# A nanobody against a Parvarchaeum response regulator receiver protein

An arginine on a strand of the target, a response regulator receiver protein from Parvarchaeum, lay between two loops of the starting nanobody. CDR2 set aromatic rings against it, while CDR3 reached it through backbone hydrogen bonds.

Target sequence: MRNTDITAEPGKEFVFRLKDGKEVGRAGTLNGFESLIRTLPSDSLEFHNNGKHFSAWLRYLKQDKIANAFDRIDSKGELLRKDLLNAIKLNKL

Starting nanobody: QVQLQESGGGTVQPGGSLKLSCSAAPERISSFAAMGWFRQAPGQEREFVAGIFGFPGYTYYADSVKGRFTISRDNAMNAVYLQMNSVKAEDTAVYYCAARRSNRGSLRESEFDYWGQGTQVTVSS

The predicted pose of the binder on its target:
């Protein structure tokens, strides 16, 4: 299935932000997105998860299974990071 | 020259609702990567209220308005809206629409290049 990393069109990258809007990372690919979830501040992950920003972008990439799993996650802090990463791992095909 | 124009301001009772609109000319709002609302009460610094950024259009809210205000963008109507519900006396301010072309940066006032003249919202008991 995955011969190449799933890639967003130019200008449609996911921009990780803090709740004040400050950019803290940017991903143009699904693998890059996963890597940043592993490393960026949990405050950024909470901000985007609370706003359903991750699932919206994942649906743009046609990753509906991952997006649906993300919509069910309401955890916080480091548990949120683990839940998001597990959802990606379990729903890659 | 891009001009932003706010409308919909006025007087509202506490607990009531009001909807603000912002449009752009001669360019359309779709030409901006980010748009938002700021407000300034007498004697206060201008503060961020809500913003809509990037693709597919992420929304951001100040803690003081979260759950009560909703920002939206309608490119077909050439408008960005701020729906204000459950308004409080503390919401009394001049509300400004702001825009920028870059999807970089933060929600700080200095990151926005284009500004409207403002519309007064007064919450009176």
């Amino acid at each position: 299935m995955r011969n190449t990393d799933i890639t967003a069109e130019p200008g449609k990258e996911f921009v990780f932000r803090l709740k004040d809007g400050k950019e803290v990372g940017r991903a143009g690919t699904l693998n890059g997105f996963e890597s940043l979830i592993r490393t960026l501040p949990s405050d950024s992950l909470e901000f985007h998860n609370n706003g359903k920003h991750f699932s919206a972008w994942l649906r743009y990439l046609k990753q509906d299974k991952i997006a649906n799993a993300f919509d069910r996650i309401d955890s916080k802090g480091e548990l949120l990071r683990k839940d998001l990463l597990n959802a990606i791992k379990l729903n890659k095909l | 020259q891009v001009q932003l124009q706010e409308s919909g301001g006025g007087t509202v009772q506490p607990g009531g609702s009001l909807k603000l609109s912002c449009s752009a000319a001669p360019e359309r709002i779709s030409s901006f990567a980010a748009m938002g609302w700021f407000r300034q009460a007498p004697g206060q610094e201008r503060e961020f209220v809500a913003g809509i950024f990037g693709f597919p259009g992420y929304t951001y809210y100040a803690d003081s308005v979260k759950g009560r205000f909703t920002i939206s963008r309608d490119n077909a109507m050439n408008a960005v809206y701020l729906q204000m519900n459950s308004v409080k006396a503390e919401d009394t301010a001049v509300y400004y629409c702001a825009a920028r072309r870059s999807n970089r940066g933060s929600l700080r006032e200095s990151e926005f290049d284009y500004w409207g003249q403002g519309t007064q919202v007064t919450v009176s008991s």

All structures and outcomes here are predictions, and real binding may differ. Residues are numbered sequentially along each chain, not by an antibody scheme. Every mutation was in the binder, and each variant was built on and compared with the running best, initially the starting design.

## The loops around target R17

The combination of F53D, Y58Q and R100Y was disfavored by the calculation. Binder F53 had rested on that arginine, R17, and binder Y58 on target F14 and H53. The variant could not be placed reliably. Losing both rings may have outweighed any relief from removing binder R100, a positive charge near R17.

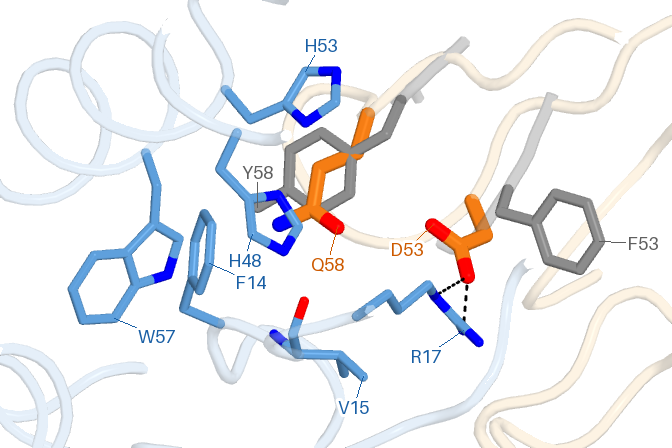
Y58Q and F53D near target F14, R17 and H53, with old side chains gray, new ones orange and target residues blue. These views use one predicted model apiece and draw its polar contacts as dashes; only those that persist from model to model count as bonds in the text.

With F55E, S106R and L107I, computed binding went down. The original residues had touched target K12 and Y60, K22, and G21, respectively, and no dependable pose replaced that arrangement. Lost aromatic packing or a new arginine beside a target lysine could have been responsible.

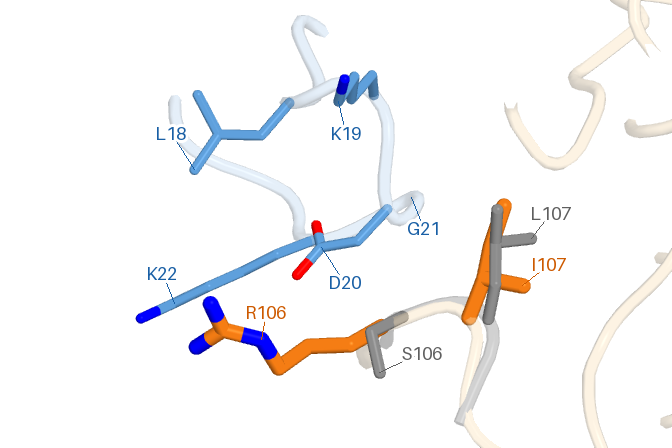
S106R and L107I near target G21 and K22, with the variant laid onto the earlier pose.

G105S alone was inferior by the score. The glycine backbone had hydrogen-bonded to target R17, whereas the serine's contacts were uncertain. Glycine allows backbone angles that other residues resist, and this bond may have relied on that freedom.

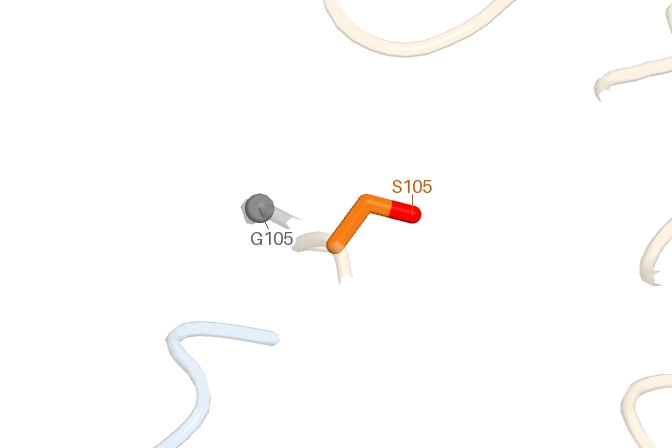
G105S, with no target residue close enough to be drawn.

## CDR2 against target F47 and H53

Y58I, T59I and Y60F together raised computed binding and became the running best. Binder I58 kept the contact with target H53 and exchanged F14 for F47, which binder I59 only grazed. Binder F60 retained target R17 and F47 and added K19 and G21. Elsewhere, binder G105 gained a backbone hydrogen bond to target E23, while binder D63 lost its salt bridge to target K19. Nonpolar side chains seemed to suit the surface around F47, though this variant did not separate their contributions.

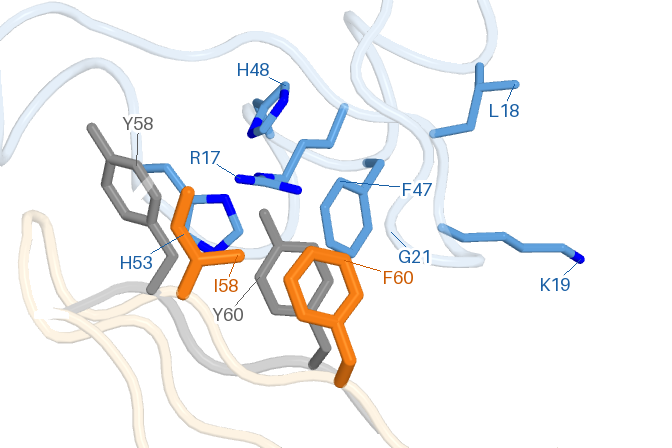
Y60F and Y58I among target R17, K19, G21, F47 and H53.

The reversion F60Y was disfavored by the calculation. Phenylalanine's packing on target R17, K19, G21 and F47 gave way to an uncertain pose. Because only a hydroxyl had been added, this isolated a preference for phenylalanine, perhaps because the site offered that polar group too little room or no partner.

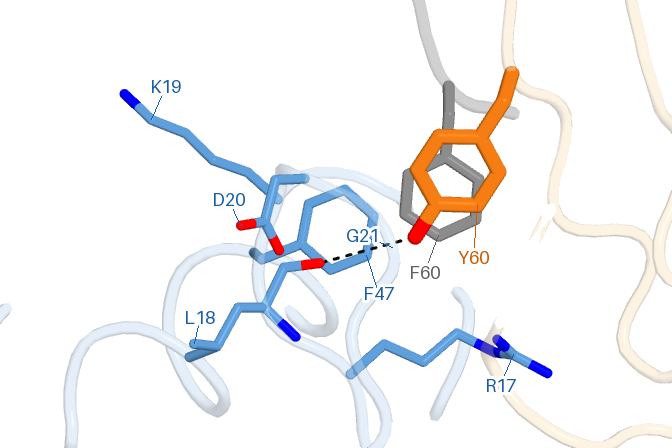
F60Y beside target R17, K19, G21 and F47.

F60K sent computed binding sharply down. The same ring contacts were at stake, and no reliable placement emerged. Lysine lacks a flat face to lay against target F47, and its charge was probably unwelcome between target R17 and K19.

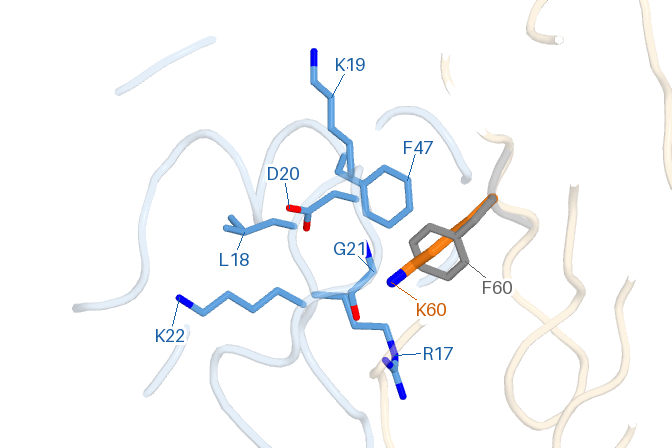
F60K near target R17, K19 and F47, with the variant superposed on the earlier pose.

## Along the target strands and the G21 loop

A variant carrying F53D, R104W and S106A was inferior by the score. Binder F53 had covered target R17, and binder S106 had brushed R17 and G21. Binder R104 had formed a salt bridge with target E23 while leaning on the like-charged R26. The new contacts could not be assigned. F53D had now appeared in two disfavored combinations, though never alone.

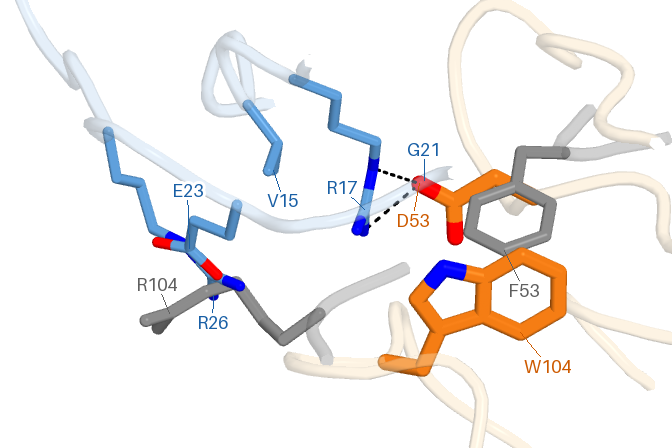
R104W and F53D with target R17, E23 and R26.

The calculation strongly disfavored I58L, F60M and L107D. These altered the packing of binder I58 on target F47 and H53, removed the F60 ring, and put a charge where binder L107 had met target G21. Without a trustworthy pose the cause stayed open, although the result agreed with a preference for phenylalanine at binder position 60.

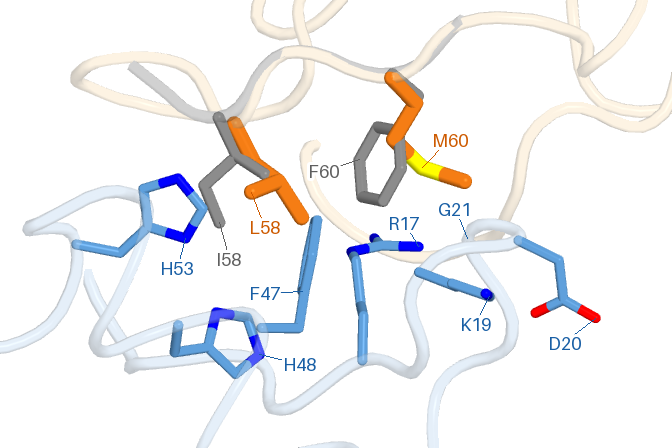
F60M and I58L near target R17, F47 and H53, with the variant overlaid on the earlier pose.

Computed binding fell with S106Y. Serine had made only glancing contact with target R17 and G21, and the tyrosine variant had no settled position. A bulky ring may have been hard to fit so close to the target loop.

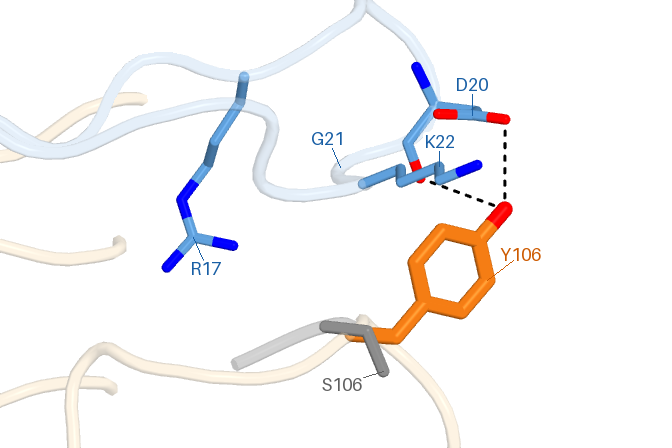
S106Y next to target R17, G21 and K22.

N103S also proved inferior by the score. Asparagine had made a backbone hydrogen bond to target R17, and the serine variant was not placed with confidence. Serine could in principle make the same bond, so the contacts did not explain the loss.

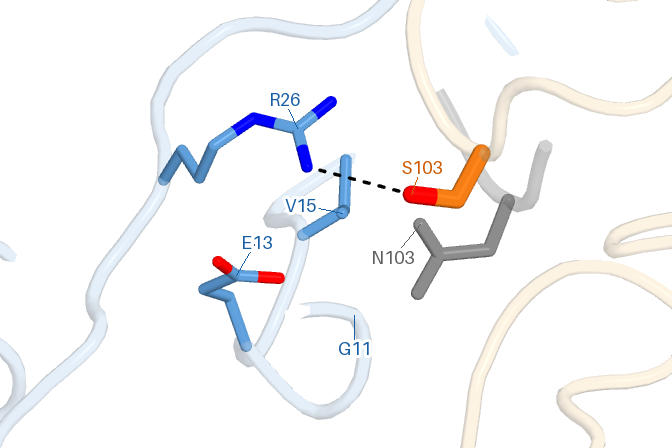
N103S near target G11, E13, V15 and R26.

## Within CDR2 and opposite target R26

G54F was strongly favored by the calculation and joined the running best. Neither glycine nor phenylalanine made a steady contact with the target, so direct packing did not explain the gain. The ring may have restricted the conformation of CDR2. Binder R100 also ceased to lie near target R17, but that proximity later returned, making it a doubtful explanation.

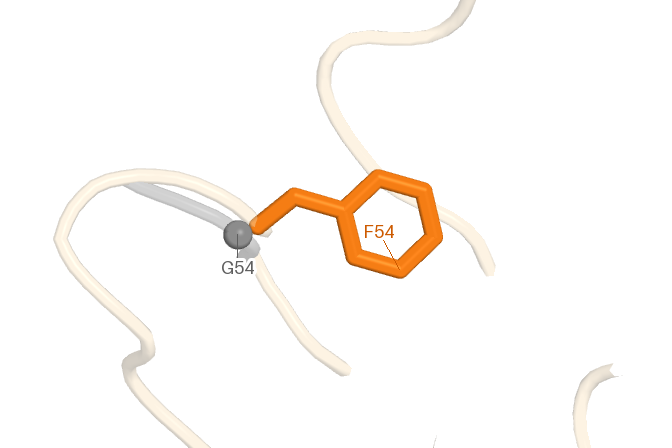
G54F, with no target residue near enough to appear.

When F53N, R104Q and S106N were combined, computed binding dropped steeply. Amides replaced the ring on target R17, the arginine lying along target R26, and the serine skimming target R17, G21 and K22. The pose became uncertain. Lost packing was a plausible cause, but no single mutation could be blamed.

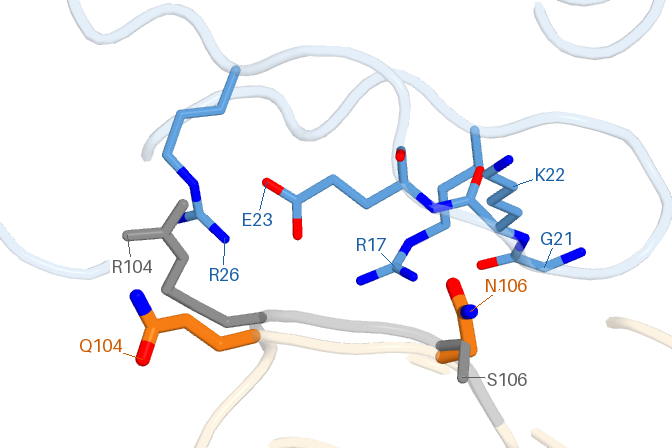
R104Q and S106N near target R17, K22 and R26, with the variant laid onto the earlier pose.

The charge reversal R104D left computed binding about the same and was not kept. Arginine had packed against target R26 despite their like charges. Aspartate formed a salt bridge with R26 but sat near the negative target E23. With opposite target charges side by side, either residue probably met both attraction and repulsion.

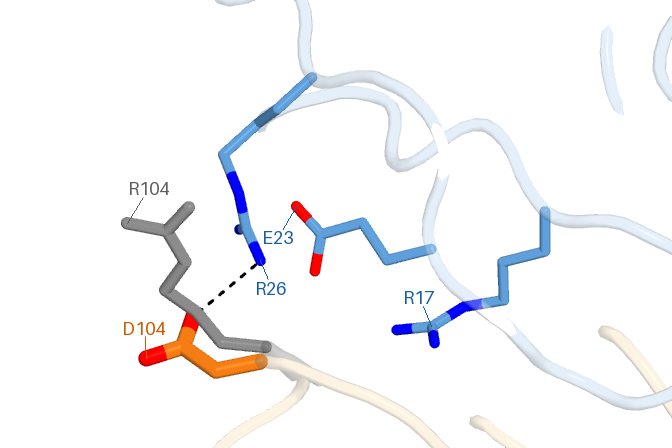
R104D with target R17, E23 and R26.

P56T, F60Q and N103I made a variant far inferior by the score. Binder P56 had lightly touched target F14, H53, A56 and W57, while binder F60 had nestled among target R17, K19, D20, G21 and F47. Binder N103 had hydrogen-bonded to target R17 and R26. No dependable pose remained, perhaps because loop rigidity, ring packing and a polar side chain were all removed at once.

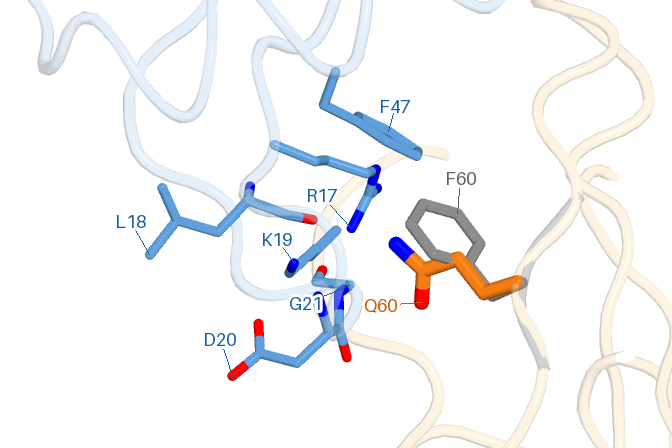
F60Q near target R17, K19, D20 and F47, with the variant superposed on the earlier pose.

Computed binding went up with N103T, which was carried forward. Threonine kept the backbone hydrogen bond to target R17 and the hydrogen bond to target R26, and added a backbone bond to R26. Binder P56 also settled onto target A56 and W57, and binder L107 onto target G21. Threonine's branched side chain may have steadied CDR3 while still supplying a polar group.

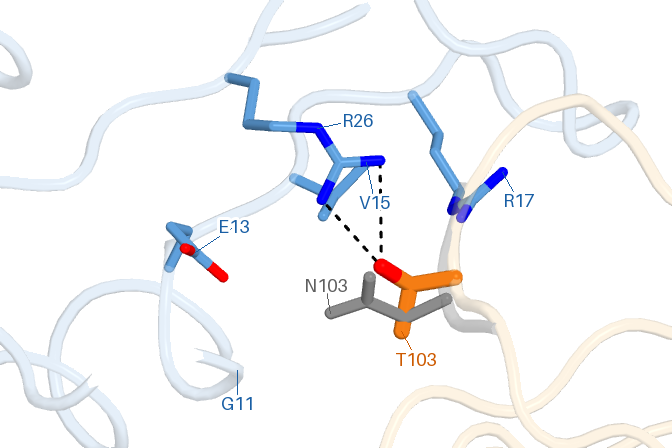
N103T beside target V15, R17 and R26.

## The target helix at W57 and Y60

F55L and G57R, together with the reversion T103N, were disfavored by the calculation. Binder F55 had spanned target K12, W57 and Y60, but leucine reached only Y60. Binder R57, like the glycine before it, scarcely met target H53. Binder N103 kept its bond to target R17 and traded those to R26 for bonds to the backbone of target G11 and E13. Binder P56 shifted from target A56 and W57 to F14 and H53, and binder F60 lost target K19. The reversion probably contributed, given the earlier single mutation, and the smaller side chain at 55 may have added to the cost.

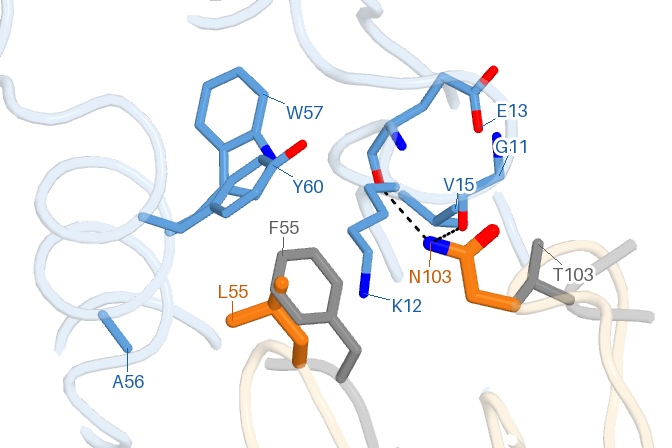
T103N and F55L with target G11, K12, E13, W57 and Y60.

## The whole interface

The best design overall carried G54F, Y58I, T59I, Y60F and N103T. It was far superior to the start by the score, and its interface was predicted with confidence.

Final nanobody: QVQLQESGGGTVQPGGSLKLSCSAAPERISSFAAMGWFRQAPGQEREFVAGIFFFPGIIFYADSVKGRFTISRDNAMNAVYLQMNSVKAEDTAVYYCAARRSTRGSLRESEFDYWGQGTQVTVSS

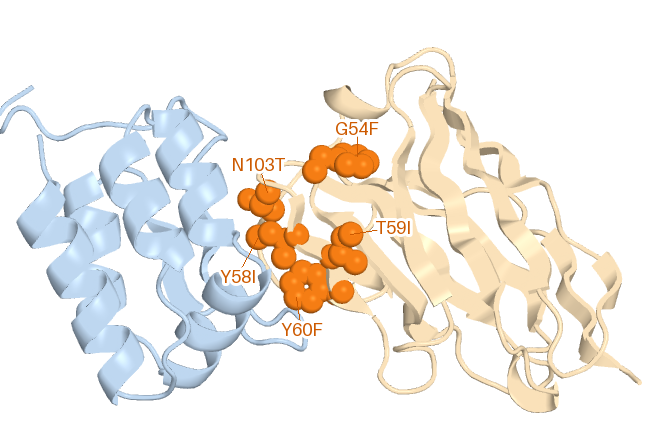
The final complex, with the target pale blue, the binder pale orange and side chains that differ from the start as orange spheres.

The predictions favored a largely nonpolar CDR2. Its clearest requirement was phenylalanine at 60, lying between target R17, the K19 to G21 loop and F47. Binder F53 covered target R17, binder I58 met target F47 and H53, and binder F55 and P56 lay around target W57, although those four positions were changed only in combinations. Phenylalanine at binder position 54 brought a large computed gain without steady contact.

In CDR3, the predictions favored threonine at 103 and glycine at 105, which between them hydrogen-bonded to target R17, E23 and R26, with binder L107 resting on target G21. Binder position 104 accepted either arginine or aspartate. The substitutions to avoid, by the calculation, were tyrosine and especially lysine at 60, serine at 103 or 105, and a bulky tyrosine at 106.